Reshaping a minibinder for an algal cyclophilin

A methionine in a loop rich in glycine and threonine marks this site on a cyclophilin-type peptidyl-prolyl cis-trans isomerase from Ostreococcus sp. 'lucimarinus'. All structures and outcomes here are computed, not measured.

Target: MTIGAHGDVRLRLRPDWHAESAAYVAALAADARACEDACEVYRVEPGFLVQGTLKSASAASNTKTKEGPRLMRRGDVGWAGEGPGPDFFVYVGAKPAAHFGRRHTVFAEVADETSMATLERVANAPSSTPGGTGTMRFIDERPRITLRDARSKGAARA

Starting 88-residue binder: GIDEIVEIKNPKYKKQLLKLNRKYNKNPSEKLEKKIKKVLDKALEELGYDNKDYKILKILFIFSPSGKAIAFVEIKYEGKEVGVIVPQ

Co-folded model of the target and the binder:
Amino acid sequence: MTIGAHGDVRLRLRPDWHAESAAYVAALAADARACEDACEVYRVEPGFLVQGTLKSASAASNTKTKEGPRLMRRGDVGWAGEGPGPDFFVYVGAKPAAHFGRRHTVFAEVADETSMATLERVANAPSSTPGGTGTMRFIDERPRITLRDARSKGAARA
Amino acid sequence: GIDEIVEIKNPKYKKQLLKLNRKYNKNPSEKLEKKIKKVLDKALEELGYDNKDYKILKILFIFSPSGKAIAFVEIKYEGKEVGVIVPQ
Repeated sequence: MTIGAHGDVRLRLRPDWHAESAAYVAALAADARACEDACEVYRVEPGFLVQGTLKSASAASNTKTKEGPRLMRRGDVGWAGEGPGPDFFVYVGAKPAAHFGRRHTVFAEVADETSMATLERVANAPSSTPGGTGTMRFIDERPRITLRDARSKGAARA
Repeated sequence: GIDEIVEIKNPKYKKQLLKLNRKYNKNPSEKLEKKIKKVLDKALEELGYDNKDYKILKILFIFSPSGKAIAFVEIKYEGKEVGVIVPQ
């Protein structure tokens, strides 16, 4: 996935963790128009997570959830809010996320350290907490997300 | 994206929304969404948002960095996307 001007993040889909969620993301990556208008990052929490949406008007939404394979660790990708998506997050914490338990559906992982470095830049991008006591940080300029399948037509990595 | 953020501070509505958002996330249903909207109408009216014709765009039960729960509801209110935050 490409996150605006911040760069590329390579994901390894894990259909062995949850096949329906991985299939939804693969379908988005196969259609250049699927994320055209709605896929973005909107929430960042330094040292914790990067959160956004993979909402599509053209792809059928995932409707199923599954207990995670383990506590989420740095680079694991799950659906936000214990639900089936399309809002997602990448966990960027240094330690396994004990306070999540295994309640999130986990369907992918970040594939390499260059991608993790991109996510750290996104997590530390300018943000604010306009509505609360620091409970949610909203990125000031919301980068668009584009997806592509690295295994198809001239797959590019940053 | 989100044009405006509001926080629900009334303890009664916070307790109700935290409970309902968690239930909705585990088992989404139109019935639960209607219950959430009923509470949200009252909570928003208290804050000066008294137009009840808004549309719910997303309903989440998520966590802060400190591990506290947050019920989050995004709405389309009079042409604007408004994020409603309900911290534990």

Each step mutates the binder and compares the result with the best design so far, initially the starting sequence.

Step 1. Q: What happens with histidine in place of Lys26 and tryptophan in place of Lys58? A: Predicted binding is much weaker. Helical His26 hydrogen-bonds to target Glu82. On the second strand, Trp58 lies against target Tyr42 and Asp87, but trades lysine's salt bridge with Asp87 for a hydrogen bond. The binder shifts, perhaps because of the added bulk and lost charge.

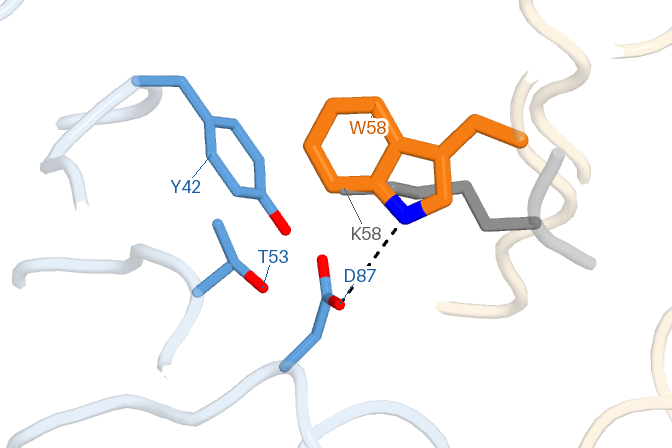
Tryptophan in place of Lys58 near target Tyr42 and Asp87, with old side chains gray, new ones orange and target residues blue. In every panel, a dashed line is a polar contact in that particular model; the text counts only contacts that most of the models share.

Step 2. Q: What about histidine in place of Phe61, glutamine in place of Phe63 and threonine in place of Phe72? A: Computed binding drops sharply, and the binder cannot be placed reliably. Three strand phenylalanines turn polar together. Phe61 hardly reached the target, but Phe63 rested on target Phe100 and His104, and Phe72 on Met136 and Phe138, so lost hydrophobic contact is a plausible cause.

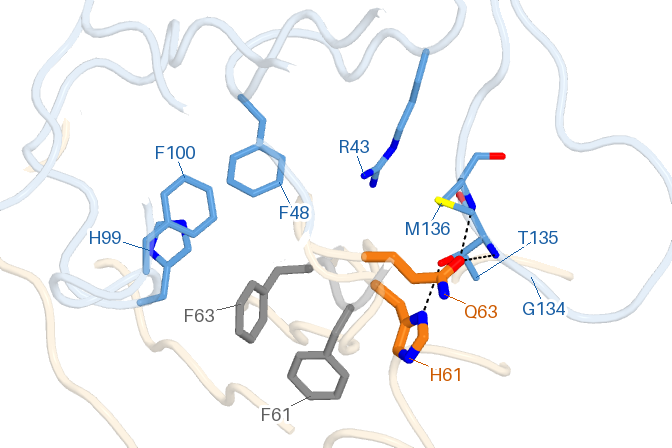
Glutamine in place of Phe63 and histidine in place of Phe61, with target Arg43, Phe48 and Phe100.

Step 3. Q: How do leucine in place of Ile62, lysine in place of Ser64 and leucine in place of Phe72 fare? A: The design is predicted to bind more weakly. Leu62 keeps target Met136, and position 64 remains marginal. Leu72 loses steady contact with target Met136 and Phe138, suggesting that the ring's reach matters.

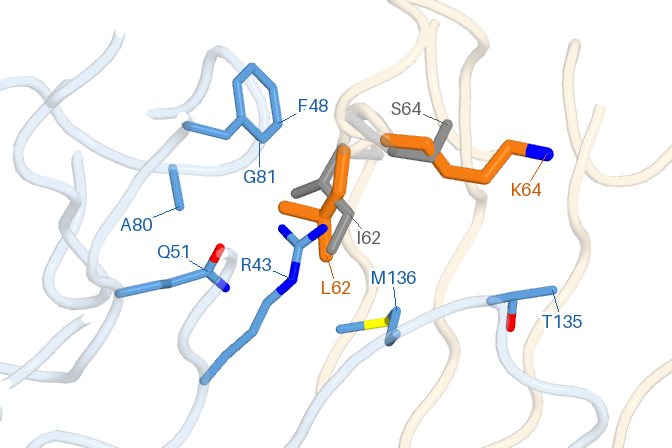
Leucine in place of Ile62 and lysine in place of Ser64, with target Arg43, Phe48 and Met136.

Step 4. Q: What follows from serine in place of Leu60 and glutamate in place of Phe63? A: By the model, binding is far less likely, and no dependable arrangement emerges. Leu60 leaned on target Asp87. Serine offers less surface there, while glutamate probably suits the Phe100 patch poorly.

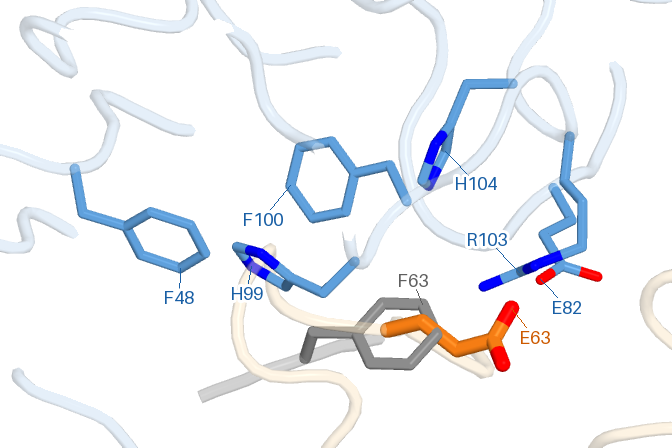
Glutamate in place of Phe63, overlaid on the earlier complex near target Phe100 and His104.

Step 5. Q: And methionine in place of Phe61 with tyrosine in place of Ile85? A: This is a poorer predicted binder. Met61 gains a backbone hydrogen bond with target Gly81. On the fourth strand, however, Ile85 nestled against target Met136 and Phe138, whereas tyrosine only grazes Thr133 and Thr135. The ring may not fit.

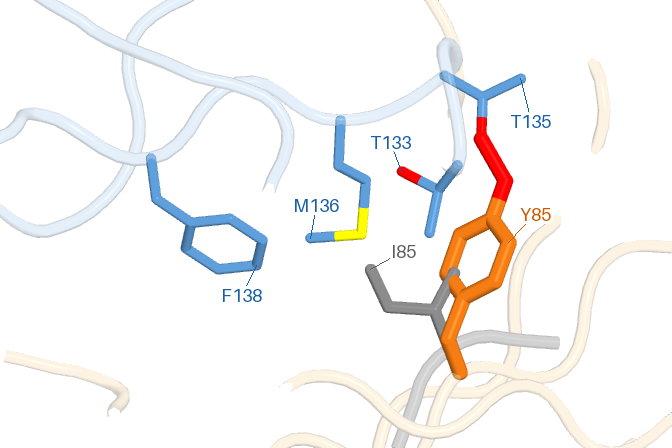
Tyrosine in place of Ile85, with target Thr135, Met136 and Phe138.

Step 6. Q: What comes of tyrosine in place of Leu60 and asparagine in place of Pro65? A: Predicted binding falls steeply, leaving the binder's position uncertain. Pro65, in a loop, sat against target Glu45 and Phe48. Asparagine is more flexible and polar, and tyrosine may crowd target Asp87; either could be responsible.

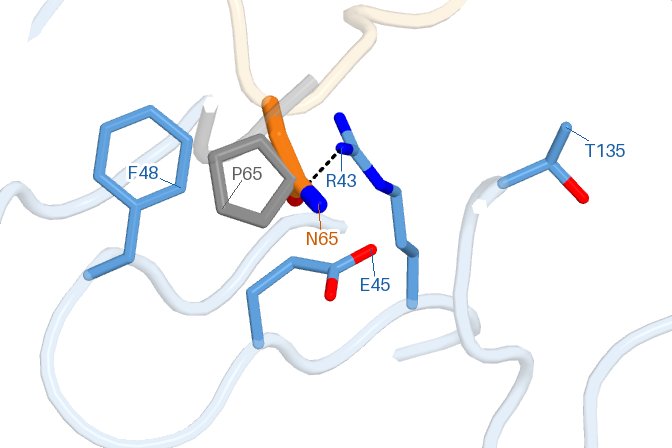
Asparagine in place of Pro65, with target Glu45 and Phe48.

Step 7. Q: How does the binder respond to tyrosine in place of Arg22 and methionine in place of Ile85? A: Computed binding goes down. Helical Arg22 paired with target Glu82, despite the like charge of nearby Arg103; tyrosine merely brushes Glu82. Met85 keeps target Met136 and Phe138 and adds Thr135, so the lost salt bridge is the more visible suspect.

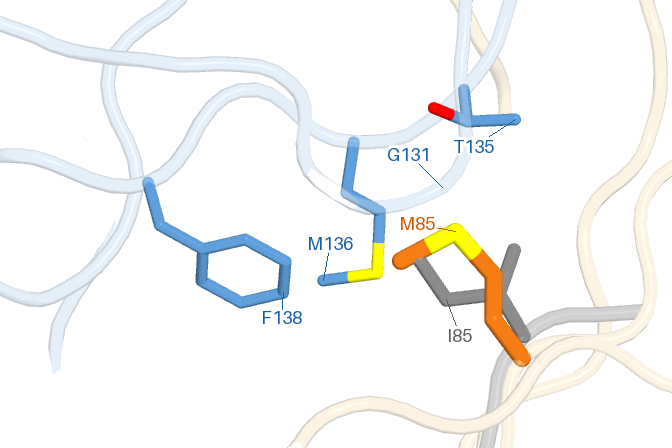
Methionine in place of Ile85, with target Thr135, Met136 and Phe138.

Step 8. Q: What do glutamate in place of Leu60 and glutamine in place of Pro87 do? A: Predicted binding is weaker. Gln87 adds a hydrogen bond to target Thr135, which proline simply touched. Glu60, though, sets a negative charge beside target Asp87, and repulsion may outweigh that gain.

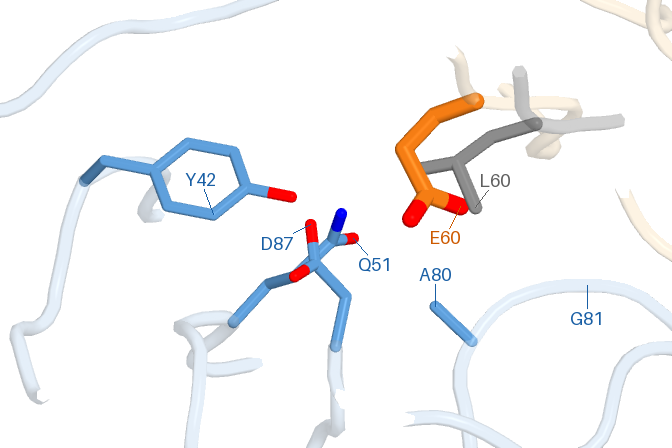
Glutamate in place of Leu60, with target Tyr42 and Asp87.

Step 9. Q: What of leucine in place of Asn25, glutamate in place of Lys58 and tyrosine in place of Phe63? A: The result is a far poorer predicted binder, with no trustworthy placement. Helical Asn25 touched target Gly81, and Lys58 paired with Asp87. Reversing that charge could suffice, so the effect of tyrosine's hydroxyl near target Phe100 remains unknown.

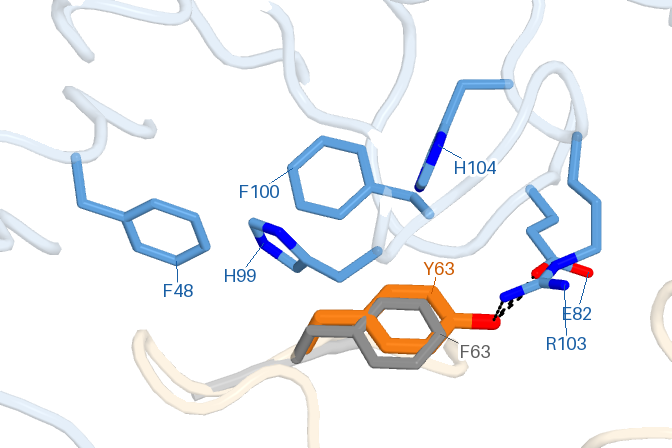
Tyrosine in place of Phe63, with target Phe100 and His104.

Step 10. Q: What happens with arginine in place of Lys26 and aspartate in place of Glu74? A: The design is predicted to bind more tightly, and both mutations carry forward. Lys26 scarcely reached target Glu82, while the longer arginine forms a salt bridge. Neither residue at 74 holds the target. Binder Glu81 also pairs with target Arg142, and binder Lys58 meets target Tyr42, so the gain may be shared.

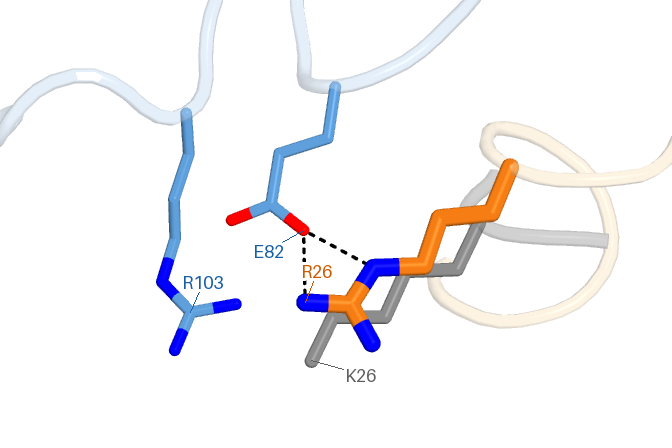
Arginine in place of Lys26, with target Glu82 and Arg103.

Step 11. Q: How about methionine in place of Ile5 and glutamate in place of Ile62? A: Computed binding goes down a long way. On the first strand, Met5 keeps target Pro130 but loses Phe138, which binder Ile85 also releases. Glu62 retains target Met136, pairs with Arg43 and hydrogen-bonds to Gln51. These bonds apparently cannot repay the lost packing or the cost of sheltering a charge.

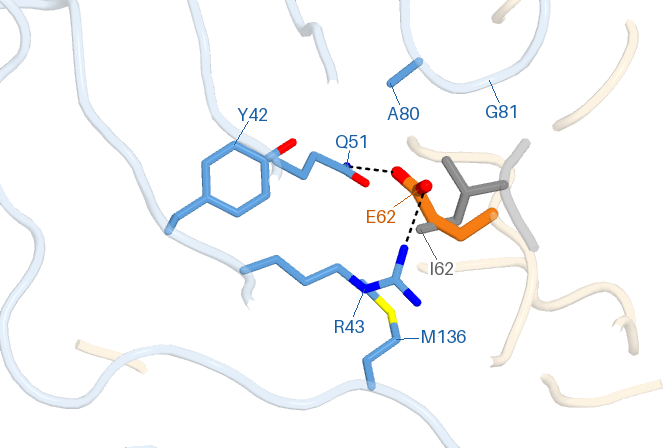
Glutamate in place of Ile62, with target Arg43, Gln51 and Met136.

Step 12. Q: What results from glycine in place of Glu7 and glutamate in place of Phe63? A: Predicted binding is much weaker, and the modelled complex is unreliable. Glu7 only skimmed target Thr133, though glycine could loosen its strand. As in step 4, losing the ring against target Phe100 and His104 seems the likelier cause.

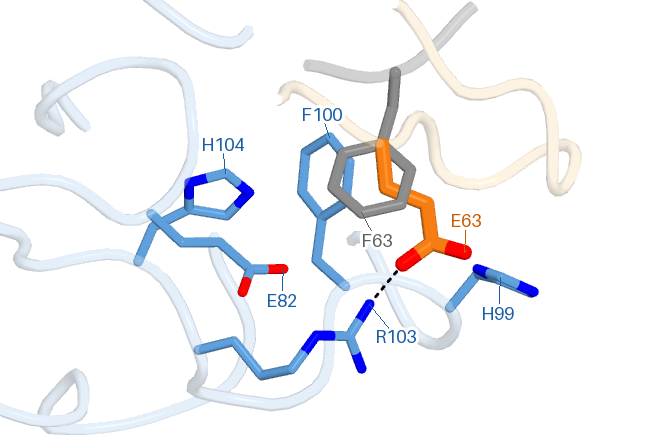
Glutamate in place of Phe63, with target Phe100, Arg103 and His104.

Step 13. Q: And lysine in place of Glu7 with isoleucine in place of Lys58? A: The model makes this design much less likely to bind. Position 7 stays peripheral, now near target Gly131. Short, uncharged Ile58 loses target Tyr42 and the Asp87 salt bridge, which probably explains the decline.

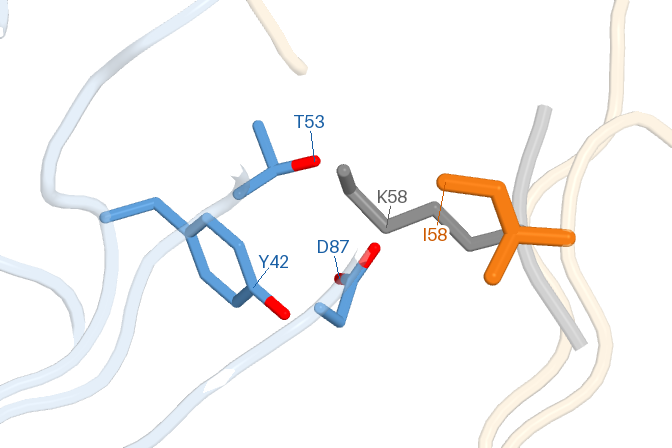
Isoleucine in place of Lys58, with target Tyr42 and Asp87.

Step 14. Q: How do lysine in place of Ser64 and aspartate in place of Glu81 fare? A: The design is predicted to bind more weakly. Lys64 settles against target Thr135, which serine only brushed. Asp81, on the fourth strand, loses the salt bridge to target Arg142, presumably being too short. Binder Lys58 also leaves target Tyr42.

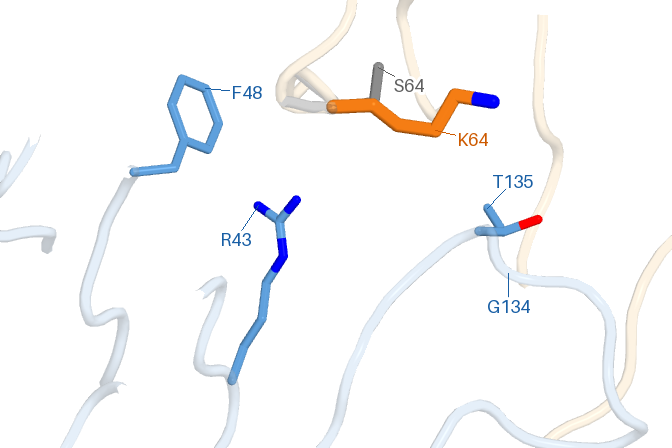
Lysine in place of Ser64, with target Arg43, Phe48 and Thr135.

Step 15. Q: What follows from glutamate in place of Lys58 and isoleucine in place of Val82? A: Computed binding falls heavily, and the binder sits differently. Position 82 has no steady contact before or after. Glu58 abandons target Tyr42 and Asp87, as expected if two acids repel.

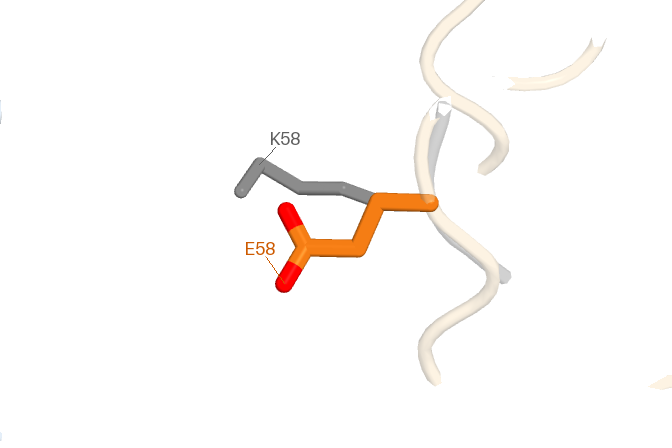
Glutamate in place of Lys58, with the two binders overlaid and no target residue drawn.

Step 16. Q: What do valine in place of Ile5, lysine in place of Arg26 and alanine in place of Pro87 bring? A: Predicted binding is much stronger, and all three carry forward. Val5 keeps target Pro130 and Phe138, adds Thr129 and Gly132, and forms a backbone hydrogen bond with Pro130. Binder Glu7 now hydrogen-bonds to target Thr133 and Thr135. Lys26 retains the bridge to target Glu82, while Ala87 eases away from Thr135. Smaller side chains may let the target's loop approach, though no mutation is tested alone.

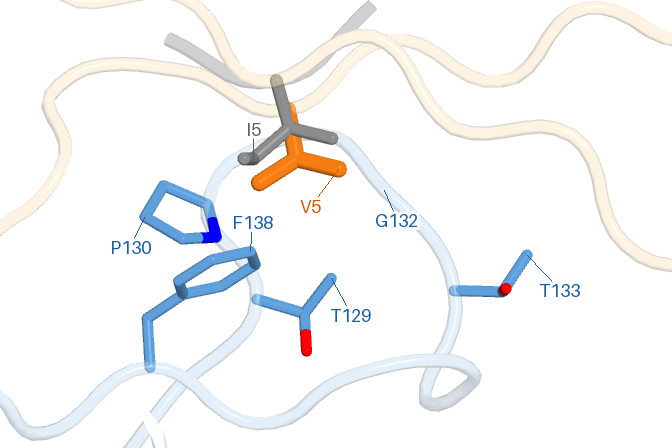
Valine in place of Ile5, with target Thr129, Pro130, Gly132 and Phe138.

Step 17. Q: What about methionine in place of Ile2, histidine in place of Glu7 and tryptophan in place of Glu81? A: Computed binding goes down. Near the binder's tip, Met2 keeps target Phe138 but loses Pro130. His7 exchanges hydrogen bonds with target Thr133 and Thr135 for one to Pro130's backbone, and Trp81 touches Arg142 without a salt bridge. Binder Val5 loses its new contacts too, suggesting a looser fit.

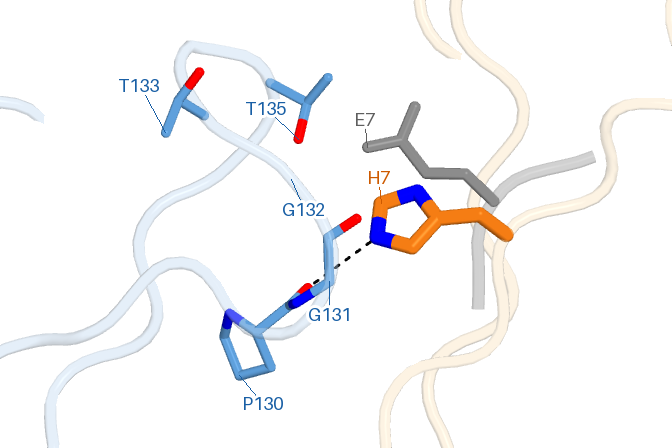
Histidine in place of Glu7, with target Pro130, Thr133 and Thr135.

Step 18. Q: What comes of phenylalanine in place of Asn25 and valine in place of Ile70? A: This is a much poorer predicted binder. Phe25 presses on target Ala80 and Gly81, which asparagine only grazed. On the third strand, Val70 keeps target Met136 but loses Thr135. Binder Gly1 and Val5 lose backbone hydrogen bonds, so either mutation may disturb the wider fit.

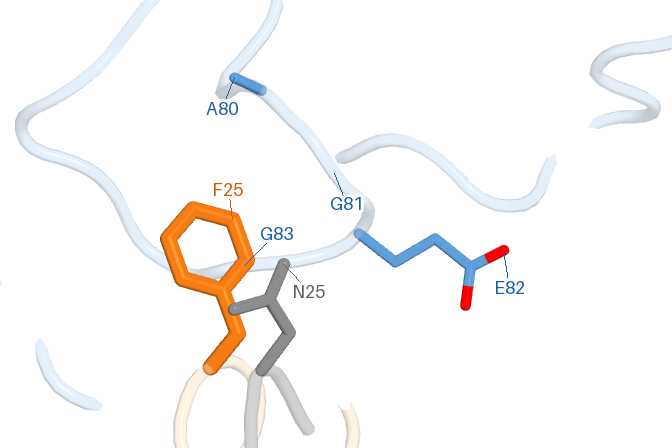
Phenylalanine in place of Asn25, with target Ala80 and Gly81.

The overall best comes from step 16. It has a confidently modelled interface and is predicted to bind much more tightly than the start, with valine in place of Ile5, aspartate in place of Glu74 and alanine in place of Pro87.

Final binder: GIDEVVEIKNPKYKKQLLKLNRKYNKNPSEKLEKKIKKVLDKALEELGYDNKDYKILKILFIFSPSGKAIAFVDIKYEGKEVGVIVAQ

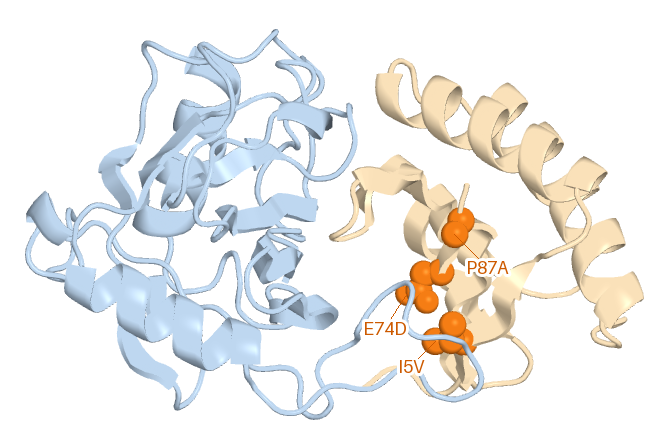
The final complex, with the target pale blue, the binder pale orange and side chains that differ from the start as orange spheres.

What does this target want? The predictions favor hydrophobic cover for its Met136 and Phe138 from binder Ile2, Val5, Ile62, Ile70, Phe72 and Ile85, with Phe63 against its Phe100 and His104 and Pro65 against its Phe48. They favor long, complementary charges: binder Lys58 for target Asp87, lysine or arginine at 26 for target Glu82, and binder Glu81 for target Arg142. Along the target's Thr129 to Thr135 loop, they favor compact Val5 and Ala87 together with hydrogen-bonding Glu7.

Since mutations always come in groups, the cautions are inferences. Avoid acids at binder positions 58 and 60 beside target Asp87, polar replacements at 62 and 63, shorter side chains at 70, 72 and 81, and bulky rings at 25 and 85.